Substitutions in a minibinder against a BrnT family toxin

Target, a bacterial BrnT family toxin: MDVYFILNGVTFVWNDEKARINPQNYNGVTFQQATEAFFDPFLVVVDASRNGEARDAVIGLDKRWNLLYVVYIEREKDIIRLISARKATRKEREYYES

Starting binder, a helical minibinder of 83 residues: MRSFEEVMEEAKENLEILHREGSSRARKRMVALVVMAKINHPERIEEVYEWVKGQPVDPNILRAMKLIYIVVKAMYKKRKALQ

Computed backbone of the complex, before any changes:
Amino acid sequence: MDVYFILNGVTFVWNDEKARINPQNYNGVTFQQATEAFFDPFLVVVDASRNGEARDAVIGLDKRWNLLYVVYIEREKDIIRLISARKATRKEREYYES
Amino acid sequence: MRSFEEVMEEAKENLEILHREGSSRARKRMVALVVMAKINHPERIEEVYEWVKGQPVDPNILRAMKLIYIVVKAMYKKRKALQ
């Protein structure tokens, strides 16, 4: 089931079951928390495509200054679908800070 | 507050340095300037995005600029709707 979440005028969507499982798999990171990274003015985006599926990942700070790695797909009408979210690795942090 | 033209002129200069030298510092400065232009002059975000799309930049820069464009556009529409 798709959940729609609006923050600062931006529409996010995600699968409710994936959102429930994500913090269990990734040290408590939630999809609601992950939406915050999209408003980091210094965000970086990398290709996260897999198996022919076009995906991007944003690397950005949440409101508590945790650096997150958030896999998403851009949908029509500028809707952002979240796929997974976790804290950035050391190498990803180095890339963000470079 | 710097004018849109001032910010974008400096961004263009840093893009040329990035292209010529591959400097990561010039990349970060150019991106920060473009973000500042989008935030401070949201009514001109189409100009910024169209300019970036025409530049010979790293694909990851283009991905970031597209996401920022989406976000700023949505935030601007919300602010106008509240006026």
């Amino acid at each position: 089931m798709d959940v729609y979440f609006i923050l600062n005028g931006v529409t996010f969507v995600w699968n409710d079951e994936k959102a429930r499982i994500n913090p269990q798999n990734y040290n408590g990171v939630t999809f609601q928390q992950a939406t915050e990274a999209f408003f980091d003015p210094f965000l970086v985006v990398v290709d996260a495509s897999r198996n022919g599926e076009a995906r991007d990942a944003v690397i950005g700070l949440d409101k508590r200054w945790n650096l997150l790695y958030v896999v998403y797909i851009e949908r029509e009408k500028d809707i952002i679908r979240l796929i997974s979210a976790r804290k950035a690795t050391r190498k990803e942090r180095e890339y963000y800070e470079s | 507050m710097r004018s849109f033209e001032e910010v974008m002129e400096e961004a263009k200069e840093n893009l040329e340095i990035l292209h010529r030298e591959g400097s990561s510092r010039a990349r970060k400065r150019m991106v920060a300037l473009v973000v500042m232009a989008k935030i401070n002059h949201p009514e001109r975000i189409e100009e910024v995005y169209e300019w970036v799309k025409g530049q010979p930049v790293d694909p990851n820069i283009l991905r970031a600029m597209k996401l920022i464009y989406i976000v700023v556009k949505a935030m601007y529409k919300k602010r106008k709707a509240l006026q």

The site combines target strands carrying Val10, Val45, Asp47, Asp56, Val58, Tyr72, Glu74 and Asp78 with nearby Phe38, Phe39 and Leu43 and the C-terminal residues around Ser98. The binder meets it mainly with helix 4, while helix 2 touches the edge. All structures and effects described here are computed predictions, judged at the interface, and none is measured. Each variant is compared with the parent, the best design up to that point, and substitutions always refer to the binder.

Lys73 to Leu with Ala74 to Gln, both in helix 4, ranks far lower than the starting design. Lys73 forms a salt bridge with target Asp78, which the uncharged leucine only grazes. Gln74 keeps the alanine's contact with target Val10 and adds hydrogen bonds to the backbone of target Thr11 and Asp78. The lost charge pair is a plausible cause, though the two changes are not separated here.

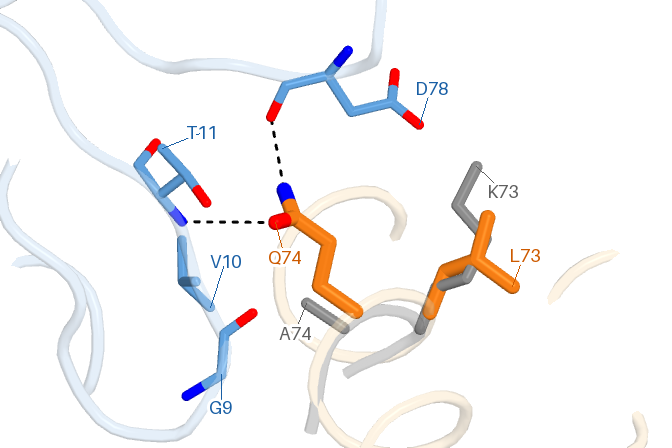
Binder Lys73 to Leu and Ala74 to Gln near target Val10, Thr11 and Asp78, with old side chains gray, new ones orange and target residues blue. These views use one predicted model apiece and draw its polar contacts as dashes; the text goes by what most predictions agree on, which may be fewer bonds.

Glu9 to Lys with Ala74 to Gln ranks about level with the parent, which is kept. Position 9, in helix 1, has no lasting contact with the target in either form. Gln74 lies against target Val10 and Asp78 and hydrogen bonds to the latter, without evident benefit. Glutamine seems tolerable here, which points to Leu73 as the earlier problem.

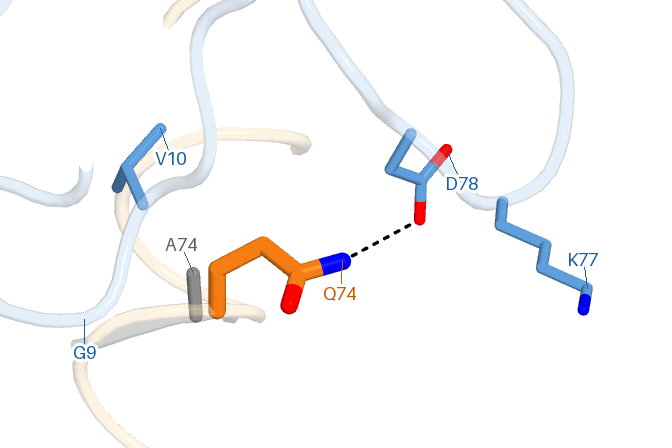
Binder Ala74 to Gln beside target Val10 and Asp78.

Combining Ala74 to Gln with Lys78 to Tyr makes little difference in silico, and neither is adopted. Gln74 still touches target Val10. Tyr78, late in helix 4, rests on the same target loop residues as the lysine, Asn8 and Gly9, so the contacts match the unchanged ranking.

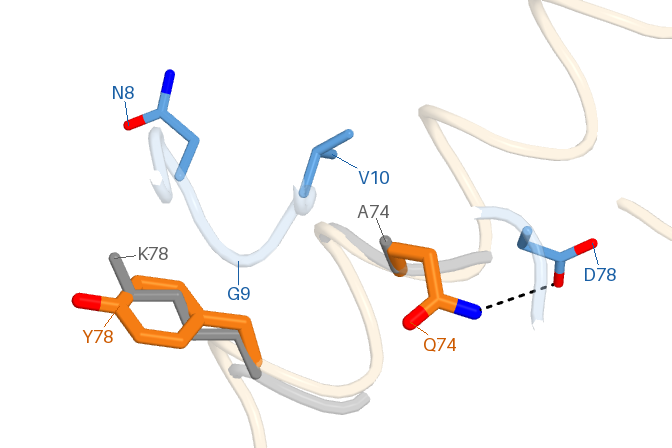
Binder Ala74 to Gln and Lys78 to Tyr near target Asn8, Gly9, Val10 and Asp78.

Ser24 to His with Leu67 to Trp is expected to hurt badly, and the complex can no longer be modelled with confidence. Ser24, in helix 2, has no regular partner in the parent. Leu67, however, sits in a hydrophobic pocket formed by target Phe38, Leu43, Val45, Val58 and Tyr72. The much larger indole probably does not fit there.

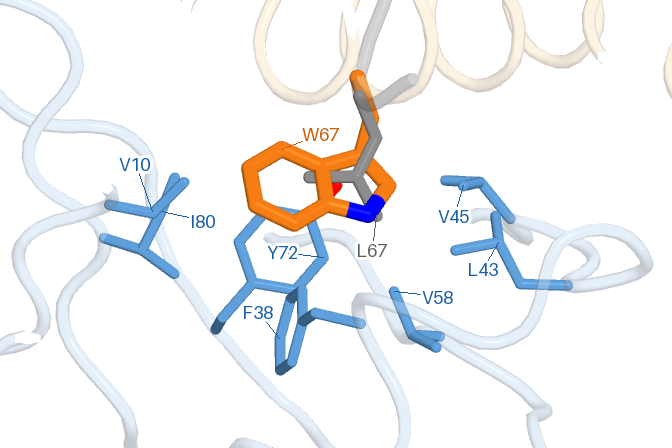
Binder Leu67 to Trp among target Phe38, Leu43, Val45, Val58 and Tyr72.

Val71 to Tyr with Lys73 to Gln strongly underperforms in silico. Val71 contacts target Val10 and Phe39, whereas the tyrosine keeps only Phe39. Gln73 leaves target Asp78, which pairs with binder Lys66 instead, and binder Asn60 loses its hydrogen bond to target Tyr95. These changes suggest a shifted helix, for which either the added bulk or the missing charge could be responsible.

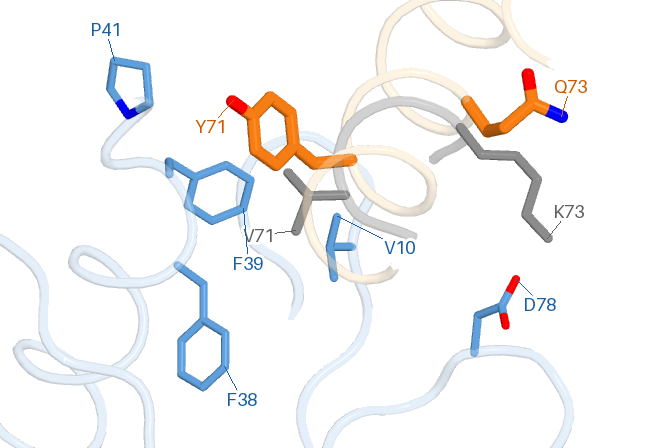
Binder Val71 to Tyr and Lys73 to Gln near target Val10, Phe39 and Asp78.

Ser24 to Tyr with Arg63 to Ser is predicted to diminish binding. Tyr24 merely brushes target Tyr95 and Ser98. Arg63, in helix 4, lies along target Val45 and forms salt bridges with target Asp47 and Asp56. Serine keeps the Val45 contact and hydrogen bonds to Asp56, but it is too short and uncharged to bridge the two acids. Binder Leu67 also loses touch with target Leu43 and Val45, suggesting that the arginine helps seat the helix.

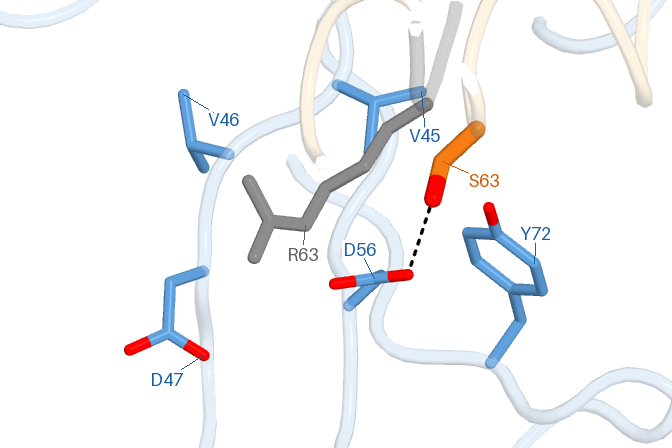
Binder Arg63 to Ser beside target Val45, Asp47 and Asp56.

Arg63 to Ile with Ala74 to Leu ranks much lower and yields no reliable placement on the target. Isoleucine cannot replace the arginine's salt bridges and would put a nonpolar group beside two target carboxylates. Leucine adds bulk where the alanine meets target Val10, so it may share the blame.

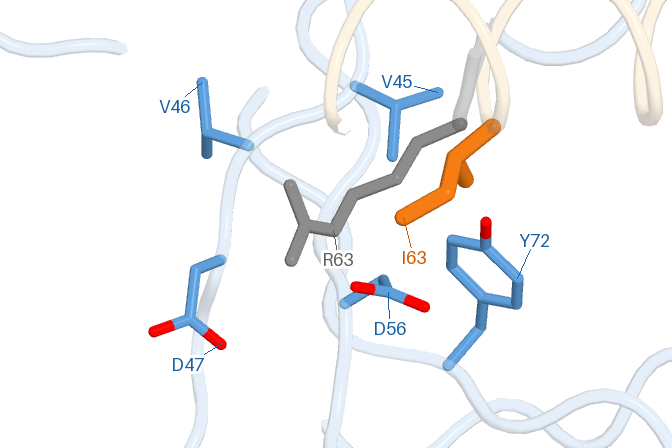
Binder Arg63 to Ile near target Val45, Asp47 and Asp56.

Asn60 to Ala with Lys73 to His is predicted to diminish binding sharply. Asn60, early in helix 4, touches target Val46 and hydrogen bonds to target Tyr95, while alanine only skims target Val45. Histidine, shorter than lysine and mostly neutral, does not hold target Asp78. Binder Arg63 also loses its salt bridge to target Asp47. Polar anchors disappear at both ends of the binding face, and their separate costs are unknown.

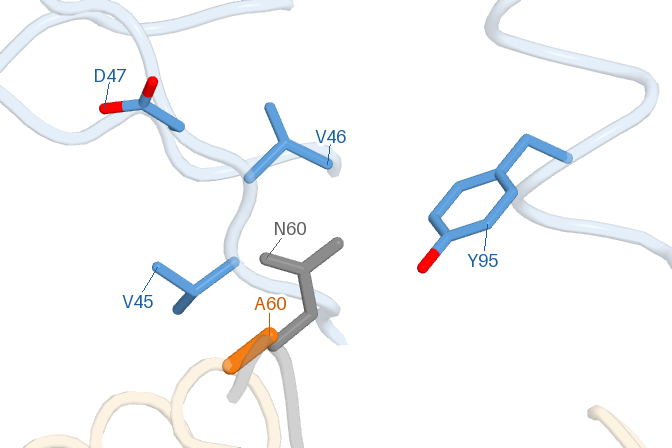
Binder Asn60 to Ala near target Val45, Val46 and Tyr95.

Changing Lys66 to His and Leu67 to Phe is expected to hurt severely, with no trustworthy model of the complex. In the parent, Lys66 pairs with target Glu74, an interaction that histidine is poorly suited to keep. Phenylalanine is hydrophobic like leucine, but its flat, rigid ring may be the wrong shape for the pocket.

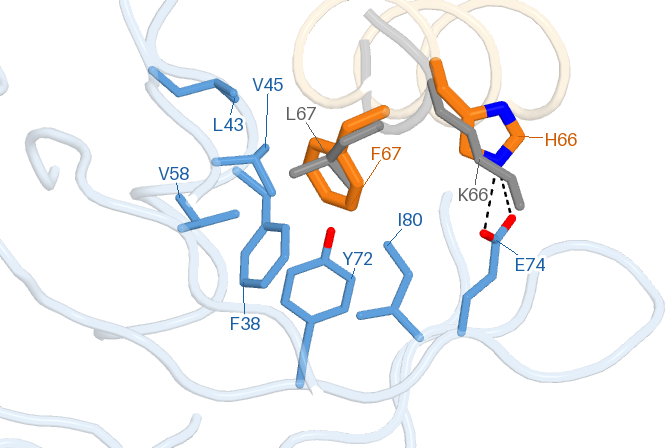
Binder Lys66 to His and Leu67 to Phe near target Phe38, Leu43, Val45, Tyr72 and Glu74.

Leu67 to Tyr with Ala74 to Ser underperforms by a wide margin in silico, again leaving the binder's position uncertain. Tyrosine would bring both a ring and a hydroxyl into the leucine's nonpolar pocket, and serine adds polarity beside target Val10. Each aromatic at position 67 comes with a second substitution, but their shared outcome suggests that the pocket prefers a smaller aliphatic side chain.

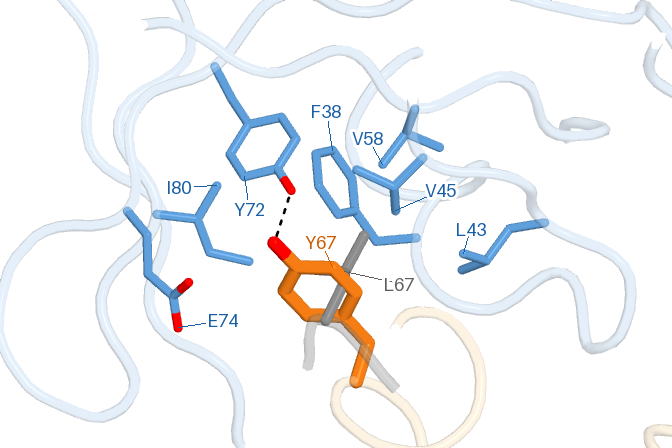
Binder Leu67 to Tyr among target Phe38, Leu43, Val45, Val58 and Tyr72.

Lys38 to Phe with Ile70 to Leu is predicted to boost binding greatly, and this variant becomes the parent. Leu70, in helix 4, keeps the isoleucine's contacts with target Glu74 and Asp78 and also reaches target Ile80. Leucine branches farther from the backbone and suits a helix better, which may improve the fit. Binder position 38, in helix 2, has no steady partner on the target before or after, though phenylalanine could affect the binder's own packing. Binder Val35 loses contact with target Pro41. The gain belongs to the pair, with Leu70 offering the more visible explanation.

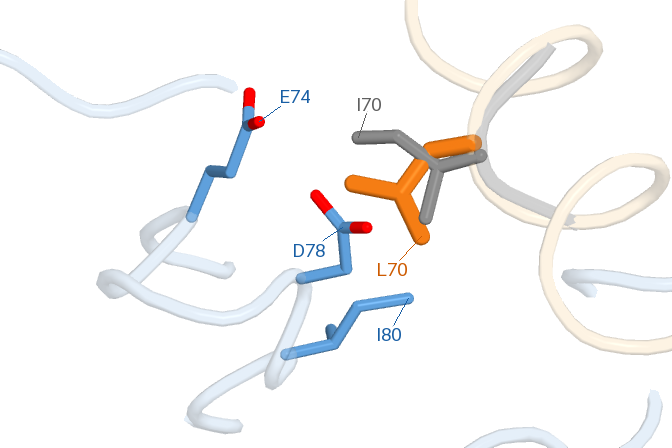
Binder Ile70 to Leu against target Glu74, Asp78 and Ile80.

Arg63 to Tyr with Ala64 to Met ranks far below the new parent, and no convincing bound arrangement emerges. Tyrosine lacks the positive charge that pairs with target Asp47 and Asp56. Ala64 sits directly against target Val45, where a long methionine may find too little room.

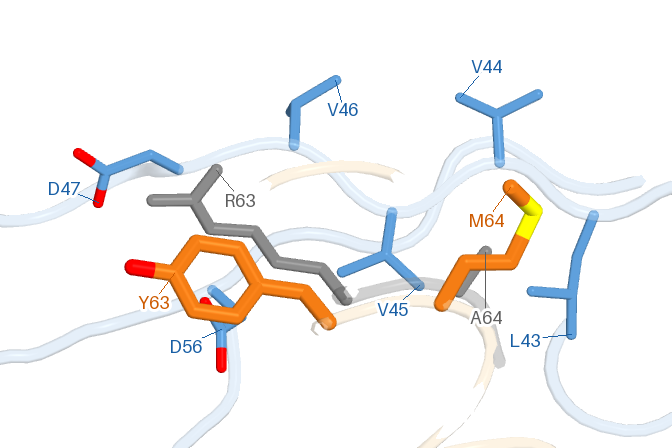
Binder Arg63 to Tyr and Ala64 to Met near target Val45, Asp47 and Asp56.

Arg27 to Phe with Ala74 to Ser is expected to hurt considerably. In this parent, Arg27 of helix 2 hydrogen bonds to the backbone of target Ser98, the C-terminal residue, and phenylalanine makes no lasting contact. Ser74 still touches target Val10, but binder Val71 no longer does, and binder Arg63 leaves target Val46. Either the lost bond or a hydroxyl beside a nonpolar surface could contribute.

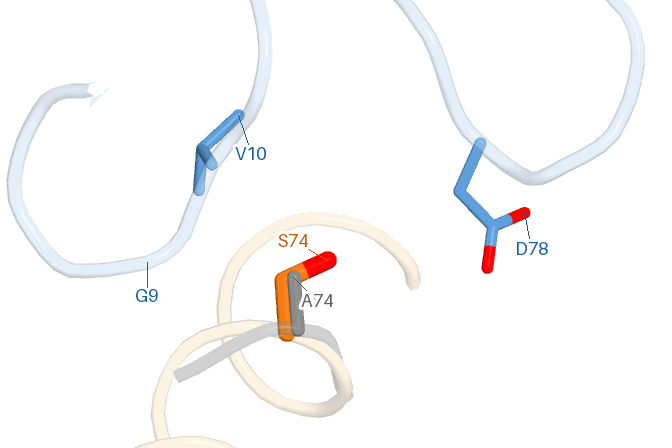
Binder Ala74 to Ser near target Gly9, Val10 and Asp78.

Lys28 to Asn with Ala64 to Leu heavily underperforms in silico. Lys28, in helix 2, lies against target Ser98 and hydrogen bonds to its backbone, while the shorter asparagine loses both interactions. Leu64 keeps target Val45 and gains target Leu43, but binder Leu67 and Ile68 both lose Leu43, and Leu67 also loses target Val58. The larger side chain appears to prop the helix away from the pocket.

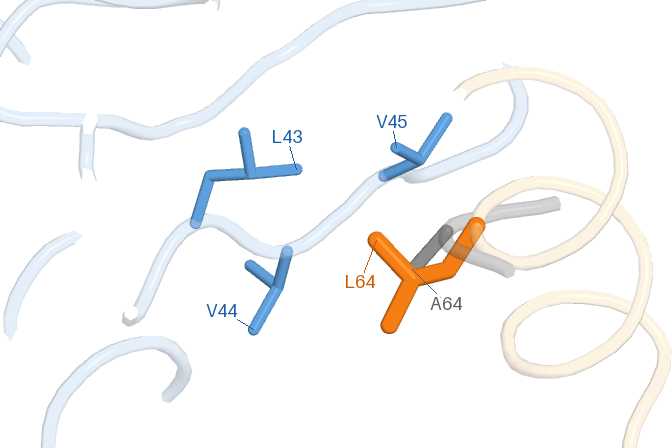
Binder Ala64 to Leu beside target Leu43, Val44 and Val45.

Ile68 to Val with Leu70 to Phe ranks about the same as the parent and is not carried forward. Val68 preserves the helix 4 contact with target Leu43. Phe70 keeps target Asp78 and Ile80 and trades target Glu74 for Ile79, so this position seems to have room for a ring. The salt bridge from binder Lys73 to target Asp78 disappears without a net penalty, a caution against treating it as indispensable.

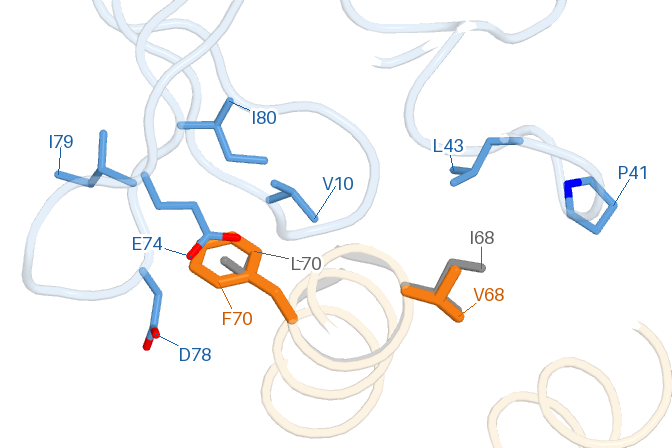
Binder Ile68 to Val and Leu70 to Phe near target Leu43, Asp78, Ile79 and Ile80.

Lys28 to Ala with Arg79 to Lys ranks lower. Alanine gives up the lysine's packing and hydrogen bond at target Ser98. The exchange at position 79, in helix 4, conserves charge and involves no steady target contact. The loss therefore probably comes from position 28, where a long, positive side chain suits the target's acidic C-terminus.

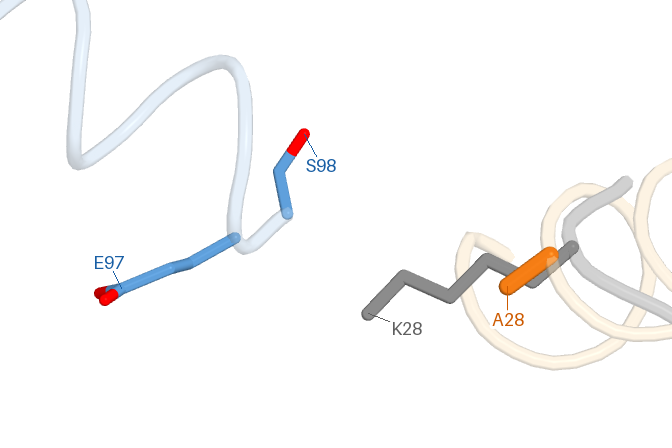
Binder Lys28 to Ala near target Glu97 and Ser98.

Val34 to Leu with Lys78 to Tyr outperforms the parent in silico and replaces it. In the outgoing parent, Lys78 touches only target Gly9, whereas the broad tyrosine ring covers both Asn8 and Gly9. Position 34, in helix 2, stays off the interface in either form. Binder Val35 regains target Pro41, and binder Val71 loses target Val10. Tyr78 brought no gain earlier alongside Gln74, so the benefit may depend on context or on Leu34.

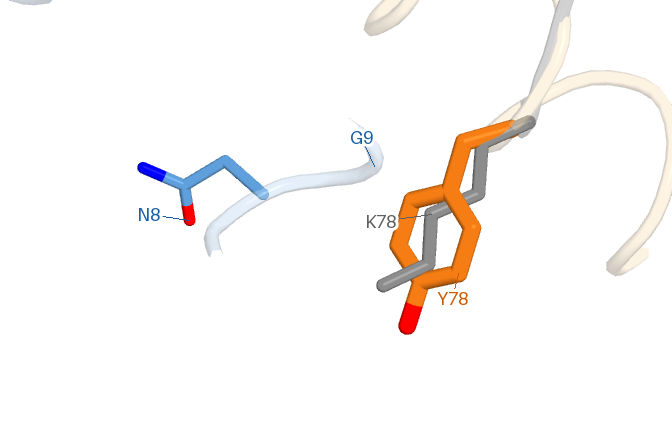
Binder Lys78 to Tyr over target Asn8 and Gly9.

Ala64 to Gln with Lys66 to Pro is predicted to diminish binding substantially. Gln64 stays on target Val45 and adds a hydrogen bond to the backbone of target Leu43, but Pro66 gives up the salt bridge to target Glu74. Proline also lacks the amide hydrogen needed within a helix and may distort helix 4. Lost contacts from binder Arg27, Val35 and Asn60 fit a wider disturbance.

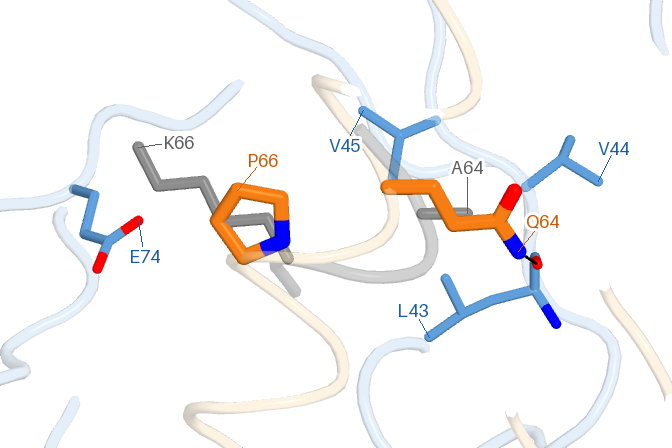
Binder Ala64 to Gln and Lys66 to Pro near target Leu43, Val45 and Glu74.

The best design overall carries Val34 to Leu, Lys38 to Phe, Ile70 to Leu and Lys78 to Tyr. It ranks far higher than the start, and its interface is predicted with confidence.

Final binder: MRSFEEVMEEAKENLEILHREGSSRARKRMVALLVMAFINHPERIEEVYEWVKGQPVDPNILRAMKLIYLVVKAMYKYRKALQ

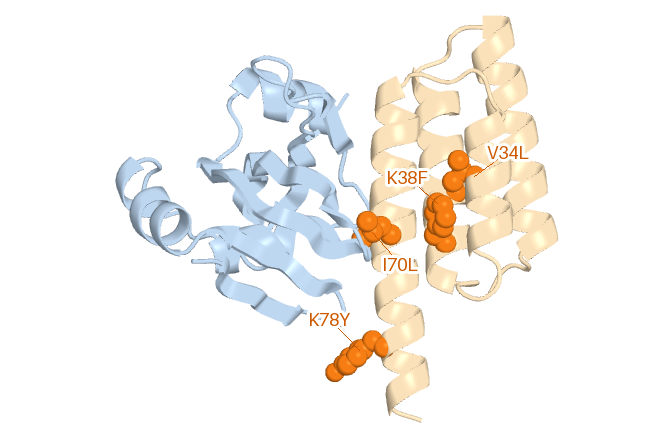
The final complex, with the target pale blue, the binder pale orange and side chains that differ from the start as orange spheres.

Against this target, the predictions favor a closely seated helix with an aliphatic center. Binder Leu67 fills the pocket of target Phe38, Leu43, Val45, Val58 and Tyr72, flanked by a small Ala64 and nonpolar Ile68, Val71 and Met75. Position 70 does well with a side chain that reaches target Ile80, either leucine or, alongside Val68, phenylalanine. Binder Tyr78 suits the target's Asn8 and Gly9 loop, and alanine suffices at position 74, where glutamine shows no benefit.

Around that center, the predictions favor long, positive side chains: binder Arg63 for target Asp47 and Asp56, Lys66 for target Glu74, Lys73 for target Asp78, and Arg27 and Lys28 for the target's C-terminus. Binder Asn60 adds a hydrogen bond to target Tyr95. They disfavor aromatics at position 67, added bulk at 64, proline within helix 4 and removal of those charges, and they give no support to tyrosine at 71 or serine at 74. Because every variant pairs two substitutions, these preferences remain inferences, firmest where several replacements at one position agree.